# Reading a nanobody interface with KhpB, swap by swap

The target is a bacterial RNA-binding protein KhpB N-terminal domain-containing protein.

Target sequence: MKSIEIEAPSREEAIKTALKILGVDRKEVIVKILREEKRGLFGKRGAKPAKVRVIIKGNTKPTIRQ

Starting nanobody, numbered sequentially along the chain: EVQLVESGGGLVQPGRSLTLSCAASGFTSSSDVMGWYRQAPGKQRELVAAISDTARIYADSVKGRFTISRDNAKNSIYLQMNSLRPEDTALYYCAAFRFMSDNIPRYWGQGTQVTVSS

This is the structural model for those sequences.
Amino acid sequence: MKSIEIEAPSREEAIKTALKILGVDRKEVIVKILREEKRGLFGKRGAKPAKVRVIIKGNTKPTIRQ
Amino acid sequence: EVQLVESGGGLVQPGRSLTLSCAASGFTSSSDVMGWYRQAPGKQRELVAAISDTARIYADSVKGRFTISRDNAKNSIYLQMNSLRPEDTALYYCAAFRFMSDNIPRYWGQGTQVTVSS
């Protein structure tokens, strides 16, 4: 079972980037939210980035070409 | 012509650290994403870490020990590898995606060997 951990400004961006890097569709992964994004003082974005773990289901393998 | 050149590999004892560097030369792609992959003998090449403008990604096997960073002025990425273990032994490749629509790396370096052995 392969999994990765991603930090990004939002959980949606984290998931999108993970799918791109792994070369898989959303239905082929399980997503666990480890941390929601938090605003800083006075609403500043990115005070704490979202962190997610993306786990590839079954025998789905990332696409790698040369 | 676009080339990715890795450096910084070597032989180190378990628990030690290494920093890998990857510089792009020639025509630089407008890729948002670059990363490090590794391949041990007899194993498939696997993602180690990747970085974009908005995200950093780590394989579970290296999280907490490895840190990826990017220097856009030098068109380079780095991999700080701490607390190295024998299972980290592999040929480490720098890779880059070319366009926003790519879901596979388009450019690969030649690789730099990292060997962790007592």

Every structure and every change in binding described here is a computational prediction, unconfirmed by measurement.

## Step 1: p.Ala55Ile + p.Ser101Arg

Under these swaps, predicted affinity for the target goes up sharply. In the binder's CDR2, Ala55 only grazes the surface, whereas isoleucine rests against target Ile6, Ala8 and Thr17, taking over the last from binder Ile57. In CDR3, Arg101 gains a backbone hydrogen bond to target Lys20 where serine had no lasting contact. Filling space at 55 plausibly helps, though either swap could contribute. Both enter the parent sequence.

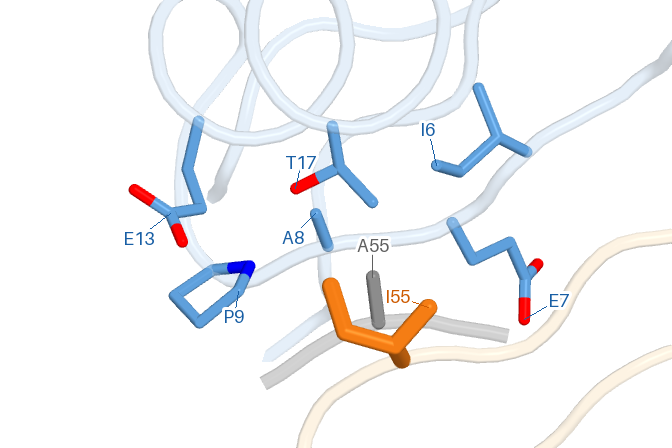
p.Ala55Ile beside target Ile6, Ala8, Thr17 and their neighbors, with the old side chain gray, the new one orange and target residues blue. Here and below, any dashes link polar atoms that lie close in one sampled model; the text follows the consensus of the predictions, so the two can differ.

## Step 2: p.Arg56Glu + p.Ile104Gly

It seems from the prediction that this pair, placed in the parent sequence, is unfavorable to binding. Binder residue 56 keeps its main-chain hydrogen bond with target Glu7, but now brings an acid near an acid. Gly104 gives up isoleucine's packing against target Arg65 and may loosen CDR3. Either could be costly, and neither is kept.

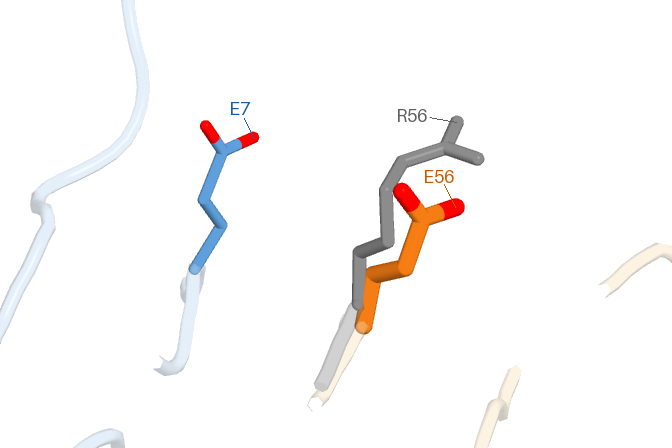
p.Arg56Glu beside target Glu7.

## Step 3: p.Tyr58Arg + p.Met100Arg

The way I read the prediction, this is a gain for binding. Arg58 retains tyrosine's backbone pairing with target Glu5 and adds a salt bridge to it. Arg100 loses methionine's backbone hydrogen bond to target Lys20, while binder Phe99 settles against target Ile21. The new charge pair is a likely contributor, although it is not tested alone. Both swaps are carried forward.

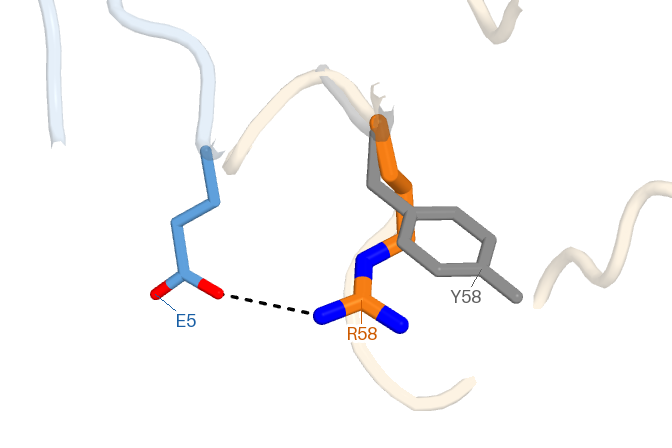
p.Tyr58Arg beside target Glu5.

## Step 4: p.Val33Gln + p.Arg58Asn

For the modelled complex, this variant is a strongly affinity-reducing change. In CDR1, Val33 lies against target Ile21, a hydrophobic side chain that polar glutamine hardly engages. Asn58 holds the backbone bond to target Glu5 but forfeits the salt bridge. The binder also shifts, and its Leu47 leaves target Ile4. Weakening separate parts of the interface together may explain the size of the loss. The parent sequence stands.

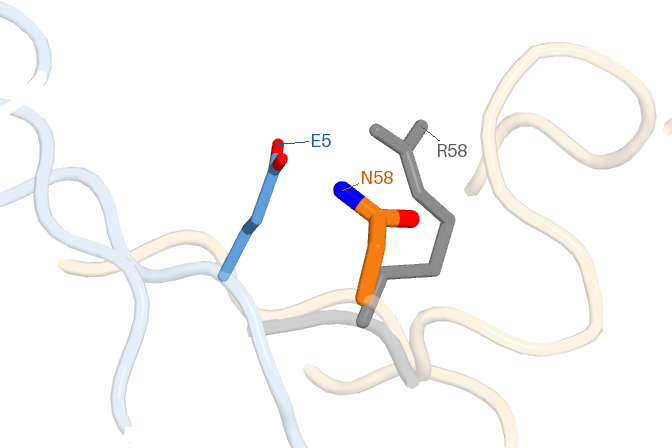
p.Arg58Asn beside target Glu5.

## Step 5: p.Ile55Asp + p.Phe97Trp

According to the structural model, this pair greatly decreases binding. In the parent sequence, Ile55 lies on target Ala8, Glu13 and Thr17, and Phe97 on target Ile21. The variant cannot be placed reliably, so its contacts are unknown. I suspect that a carboxylate near target Glu13 is a poor substitute for nonpolar packing, and tryptophan may also be too bulky. Both are dropped.

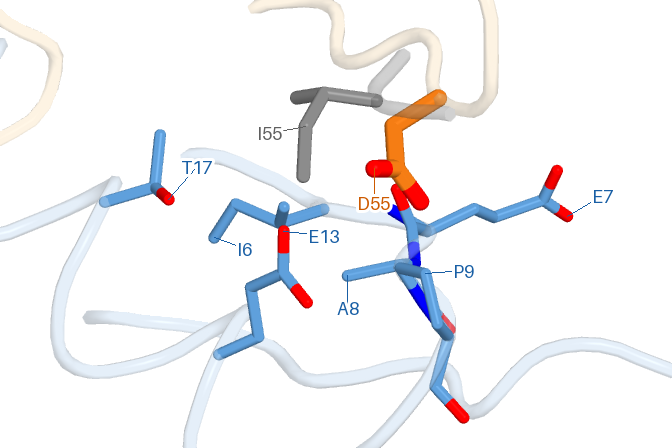
p.Ile55Asp laid onto the parent sequence's pose, near target Ala8, Glu13 and Thr17.

## Step 6: p.Thr54Leu + p.Arg58Tyr

The computed verdict on these swaps is reduced binding. Leu54 sits against target Pro9 just as threonine does. Restoring tyrosine at binder position 58 preserves the backbone bond with target Glu5 but removes the salt bridge. That loss is the likelier cause and agrees with step 3, though leucine may play a part. The parent sequence is unchanged.

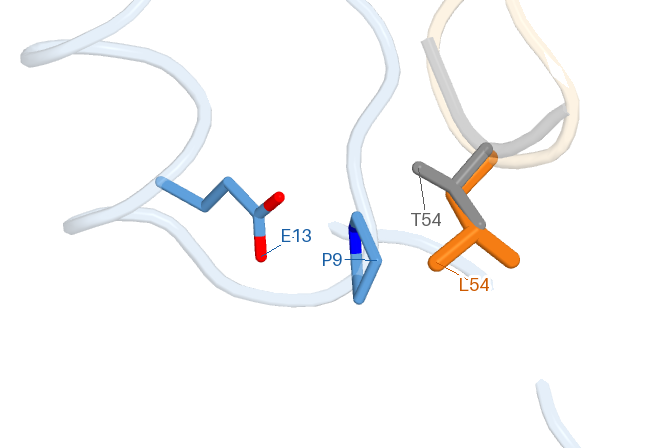
p.Thr54Leu beside target Pro9 and Glu13.

## Step 7: p.Arg58His + p.Ala59Val + p.Arg106Leu

Under these swaps, predicted affinity goes down. His58 lacks arginine's salt bridge to target Glu5. Val59 reaches target Ile4, which alanine only brushes, but binder Leu47 loses its own contact there. Leu106 trades a hydrogen bond to the backbone of target Lys20 for packing against target Arg65. The new nonpolar contacts apparently fail to repay what is lost, and none of the swaps is retained.

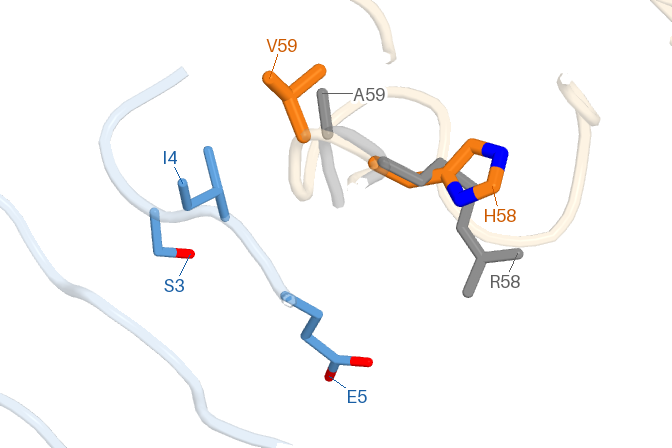
p.Arg58His + p.Ala59Val along target Ser3, Ile4 and Glu5.

## Step 8: p.Ile57Trp + p.Ala59Phe

Placed in the parent sequence, this pair is predicted to be highly unfavorable to binding. Binder Ile57 normally lies against target Ile4 and Ile6, with Ala59 just within reach of target Ser3 and Ile4. No trustworthy complex emerges for the variant. Both positions flank a backbone bond to the target strand, so large rings could plausibly wedge the chains apart. Neither goes forward.

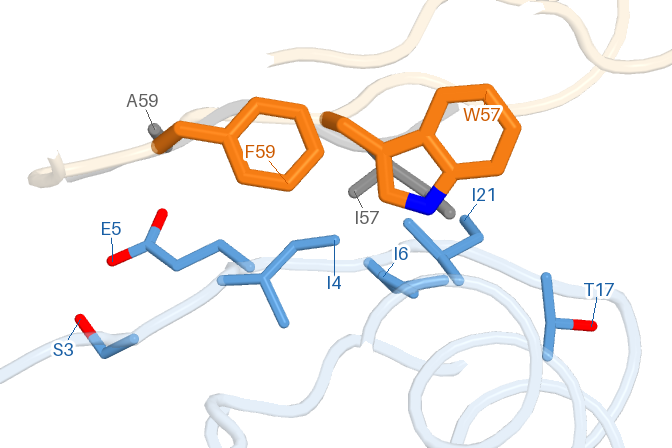
p.Ile57Trp + p.Ala59Phe with target Ser3 through Ile6, Thr17 and Ile21.

## Step 9: p.Ile57Ala + p.Arg58Ile + p.Asn103Gly

As I see the model, this combination is a gain for binding. Ala57 keeps contact with target Ile6 but lets go of Ile4. Ile58 keeps the backbone bond to target Glu5 without the salt bridge. Gly103 skims target Lys20, where asparagine had no stable contact, and binder Trp108 gains a hydrogen bond to the backbone of target Arg65.

These contacts do not readily explain the gain. Perhaps a small residue at 57 and a strand-favoring, beta-branched one at 58 let the backbones pair more comfortably. The salt bridge is evidently dispensable in this setting. All three swaps join the parent sequence.

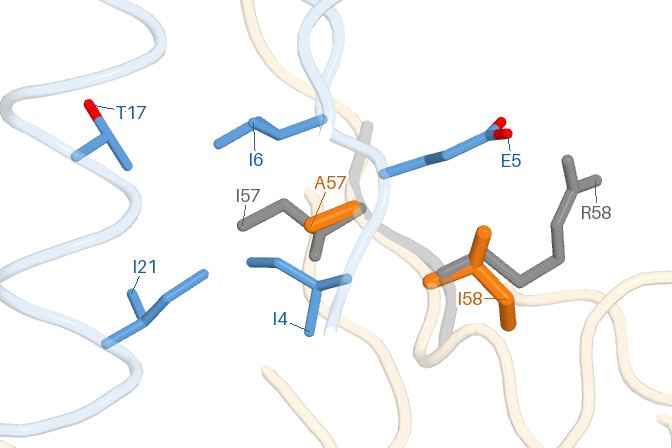
p.Ile57Ala + p.Arg58Ile with target Ile4, Glu5, Ile6, Thr17 and Ile21.

## Step 10: p.Ile55Arg + p.Ile58Lys

In the computed complex, this variant is an affinity-reducing change. Arg55 retains isoleucine's contacts with target Ala8 and Thr17, adding packing with Pro9, a salt bridge to Glu13 and a hydrogen bond to Thr17. Lys58 makes only the existing backbone bond with target Glu5. The richer network may not cover the cost of stripping water from charged, flexible side chains and holding them still. Both isoleucines stay.

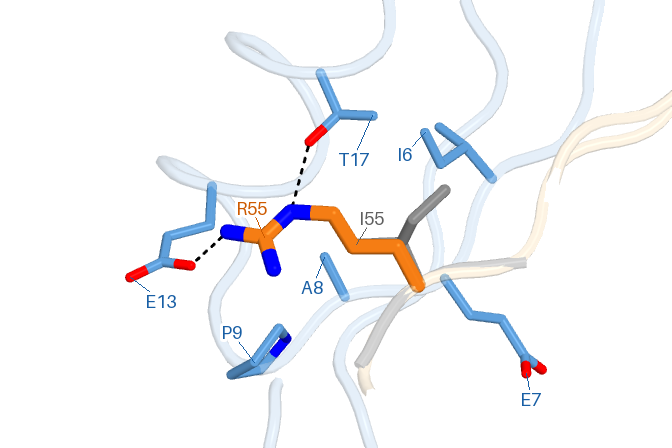
p.Ile55Arg near target Ala8, Pro9, Glu13 and Thr17.

## Step 11: p.Phe97Leu + p.Arg101Glu

According to the structural model, these swaps leave binding essentially unaffected. Leu97 covers target Ile21 as phenylalanine does and also meets Lys20. Glu101 loses arginine's backbone hydrogen bond to target Lys20. Unless leucine compensates, that bond is worth little, which hints that Ile55 matters more in step 1. The parent sequence stays as it is.

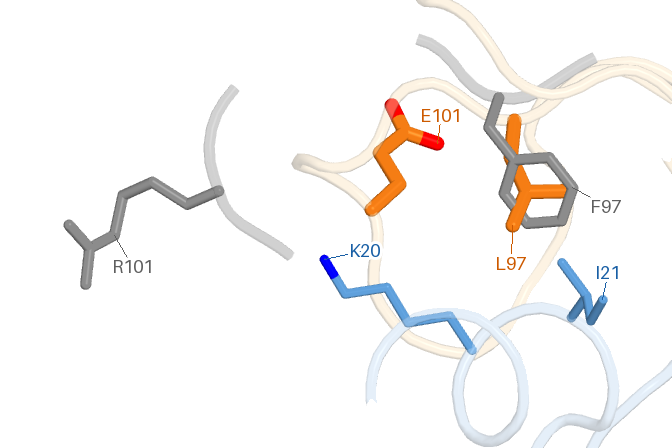
p.Phe97Leu + p.Arg101Glu beside target Lys20 and Ile21.

## Step 12: p.Ala57Val + p.Ile58Gln + p.Phe99Leu

The predicted verdict on this set is reduced binding. Val57 adds target Ile4 to alanine's contact with Ile6, and Gln58 preserves the backbone pairing with target Glu5. Leu99, like phenylalanine, only skirts the surface. Binder Trp108 loses its hydrogen bond to target Arg65. This looks like a partial reversal of step 9, consistent with a preference for alanine beside isoleucine. The swaps are set aside.

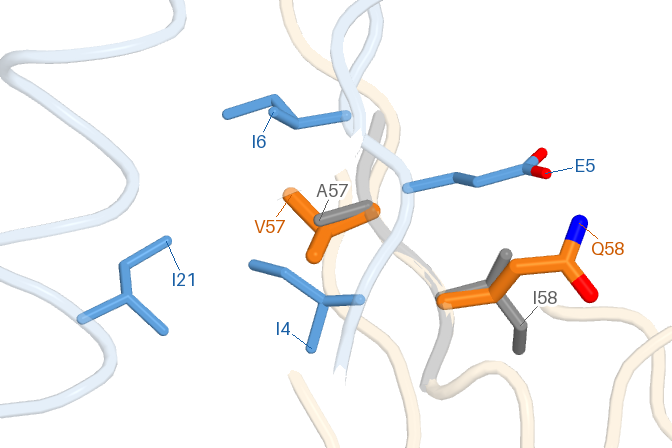
p.Ala57Val + p.Ile58Gln with target Ile4, Glu5, Ile6 and Ile21.

## Step 13: p.Arg56Tyr + p.Phe97Tyr

Under this pair, predicted affinity holds roughly steady. Tyr56 makes the same main-chain bond with target Glu7 as arginine, an interaction that needs no particular side chain. Tyr97 presents a ring to target Ile21 much as phenylalanine does, with no evident benefit from its hydroxyl. Neither is adopted.

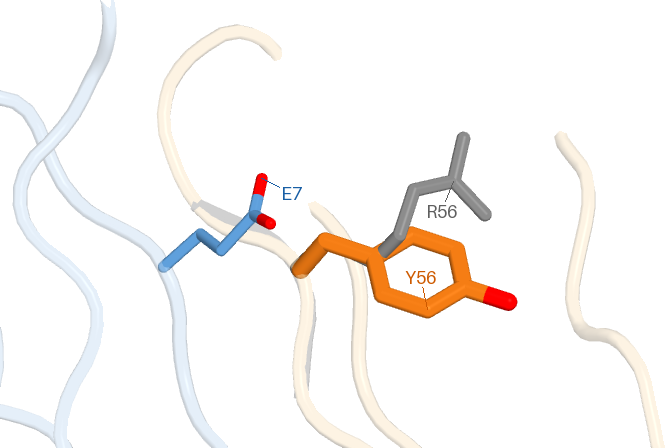
p.Arg56Tyr beside target Glu7.

## Step 14: p.Phe97Ile + p.Arg106Phe

It seems that these swaps are largely inconsequential for modelled binding. Ile97 makes slighter contact with target Ile21 than phenylalanine does. Phe106 finds target Ile64, whereas Arg106 has no persistent partner in the current parent sequence. A small loss and a small gain may cancel, or both may be unimportant. Nothing is carried forward.

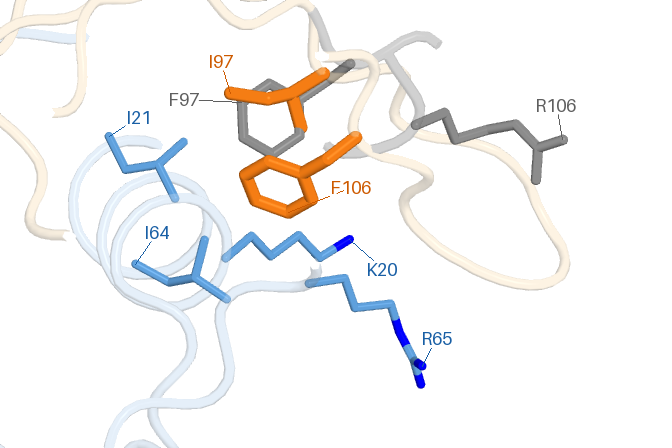
p.Phe97Ile + p.Arg106Phe with target Lys20, Ile21, Ile64 and Arg65.

## Step 15: p.Arg56His + p.Pro105Asn

The way I see it, this pair is a non-event for predicted binding. His56 maintains the backbone bond to target Glu7, and neither proline nor asparagine at binder position 105 engages the target consistently. Binder Arg106 picks up a hydrogen bond to the backbone of target Lys20, to no apparent advantage. The parent sequence stands.

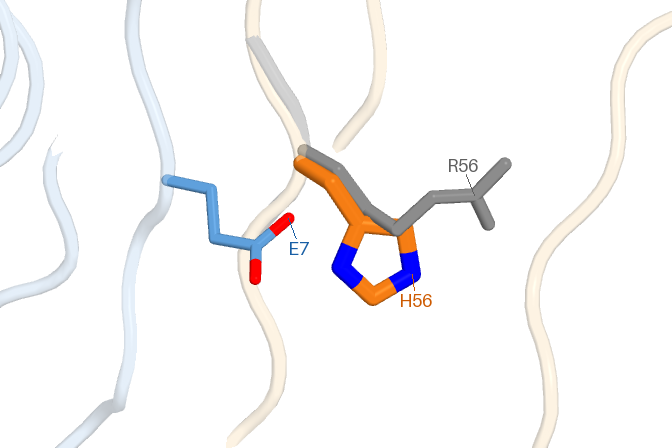
p.Arg56His beside target Glu7.

## Step 16: p.Arg56Tyr + p.Phe99Asp

For the modelled complex, this variant is close to affinity-neutral. Tyr56 again preserves the main-chain pairing with target Glu7. Binder Phe99 only brushes target Lys20, and aspartate makes no lasting contact, so there is probably little to lose even with so drastic a change in chemistry. Neither swap is kept.

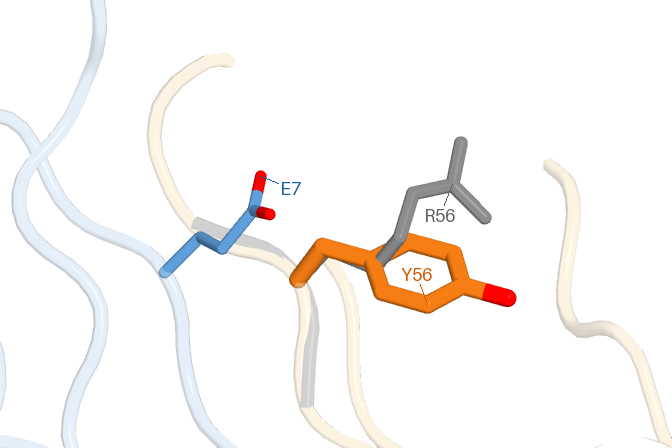
p.Arg56Tyr next to target Glu7.

## Step 17: p.Arg56Ile + p.Gly103Gln

According to the structural model, this pair leaves binding about where it is. Ile56 adds packing against target Glu7 to the backbone bond, and binder Thr54 gains a hydrogen bond to target Glu13. Gln103, like glycine, scarcely reaches target Lys20. The added contacts bring no clear return, and the parent sequence is retained.

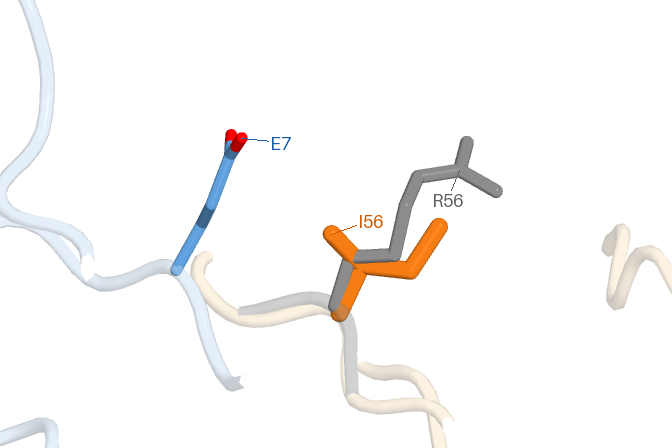
p.Arg56Ile beside target Glu7.

## Step 18: p.Thr54Phe + p.Ile104Gln

The computed verdict on these swaps is essentially unchanged binding. Phe54 takes threonine's place against target Pro9, while Gln104 gives up isoleucine's contact with target Arg65. That contact therefore looks dispensable, suggesting that the loss in step 2 owes more to the acid at 56 or to glycine's flexibility. Neither swap is taken up.

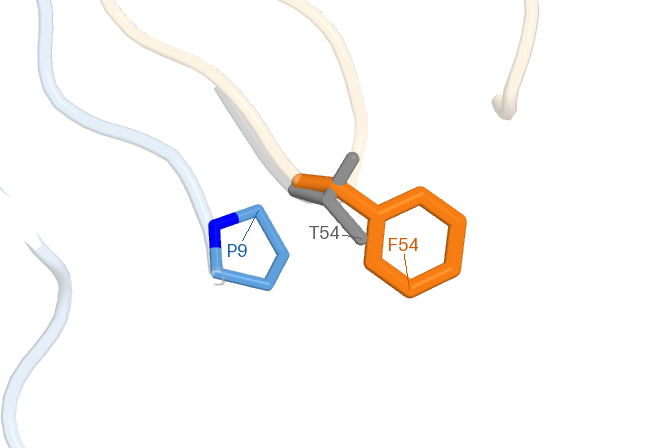
p.Thr54Phe beside target Pro9.

## The resulting design

The best design comes from step 9 and is predicted to bind far better than the starting nanobody, with a confidently modelled interface. It carries p.Ala55Ile + p.Ile57Ala + p.Tyr58Ile + p.Met100Arg + p.Ser101Arg + p.Asn103Gly.

Final sequence: EVQLVESGGGLVQPGRSLTLSCAASGFTSSSDVMGWYRQAPGKQRELVAAISDTIRAIADSVKGRFTISRDNAKNSIYLQMNSLRPEDTALYYCAAFRFRRDGIPRYWGQGTQVTVSS

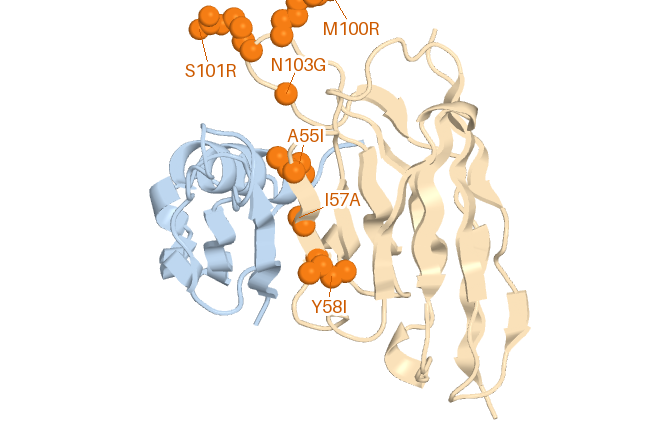
The whole final complex, with the target pale blue, the binder pale orange and side chains that differ from the start as orange spheres.

## What this target wants from a binder

The predictions favor a binder that pairs with the target's N-terminal strand, backbone to backbone: binder 56 with target Glu7, 58 with Glu5, and 60 with Ser3. Around that pairing they favor a nonpolar isoleucine at 55 against target Ala8 and Thr17, a small residue at 57 facing target Ile6, and alanine at 59. At 58, isoleucine does best in the company of Ala57, while arginine bridging to target Glu5 is favored beside Ile57. These preferences are inferred from swaps made in combination.

The modelled interface also leans on framework residues that are never varied. Binder Leu47 covers target Ile4, Ile21 and Leu22, while binder Tyr37 and Trp108 meet target Ile64. Binder Glu46, Asp60 and Lys63 form salt bridges with target Lys2, Arg53 and Glu5, respectively.

There is latitude at binder position 97, facing target Ile21, where phenylalanine, leucine, tyrosine and isoleucine fare similarly, and at 56, which accepts arginine, tyrosine, histidine or isoleucine. Much of CDR3 is also tolerant. The predictions disfavor variants with a charge at 55 or large aromatics at 57 and 59, and they cast suspicion on Gln33, Glu56, Trp97 and Gly104 in the binder. Above all, they favor a comfortable fit along the paired strand over simply adding contacts.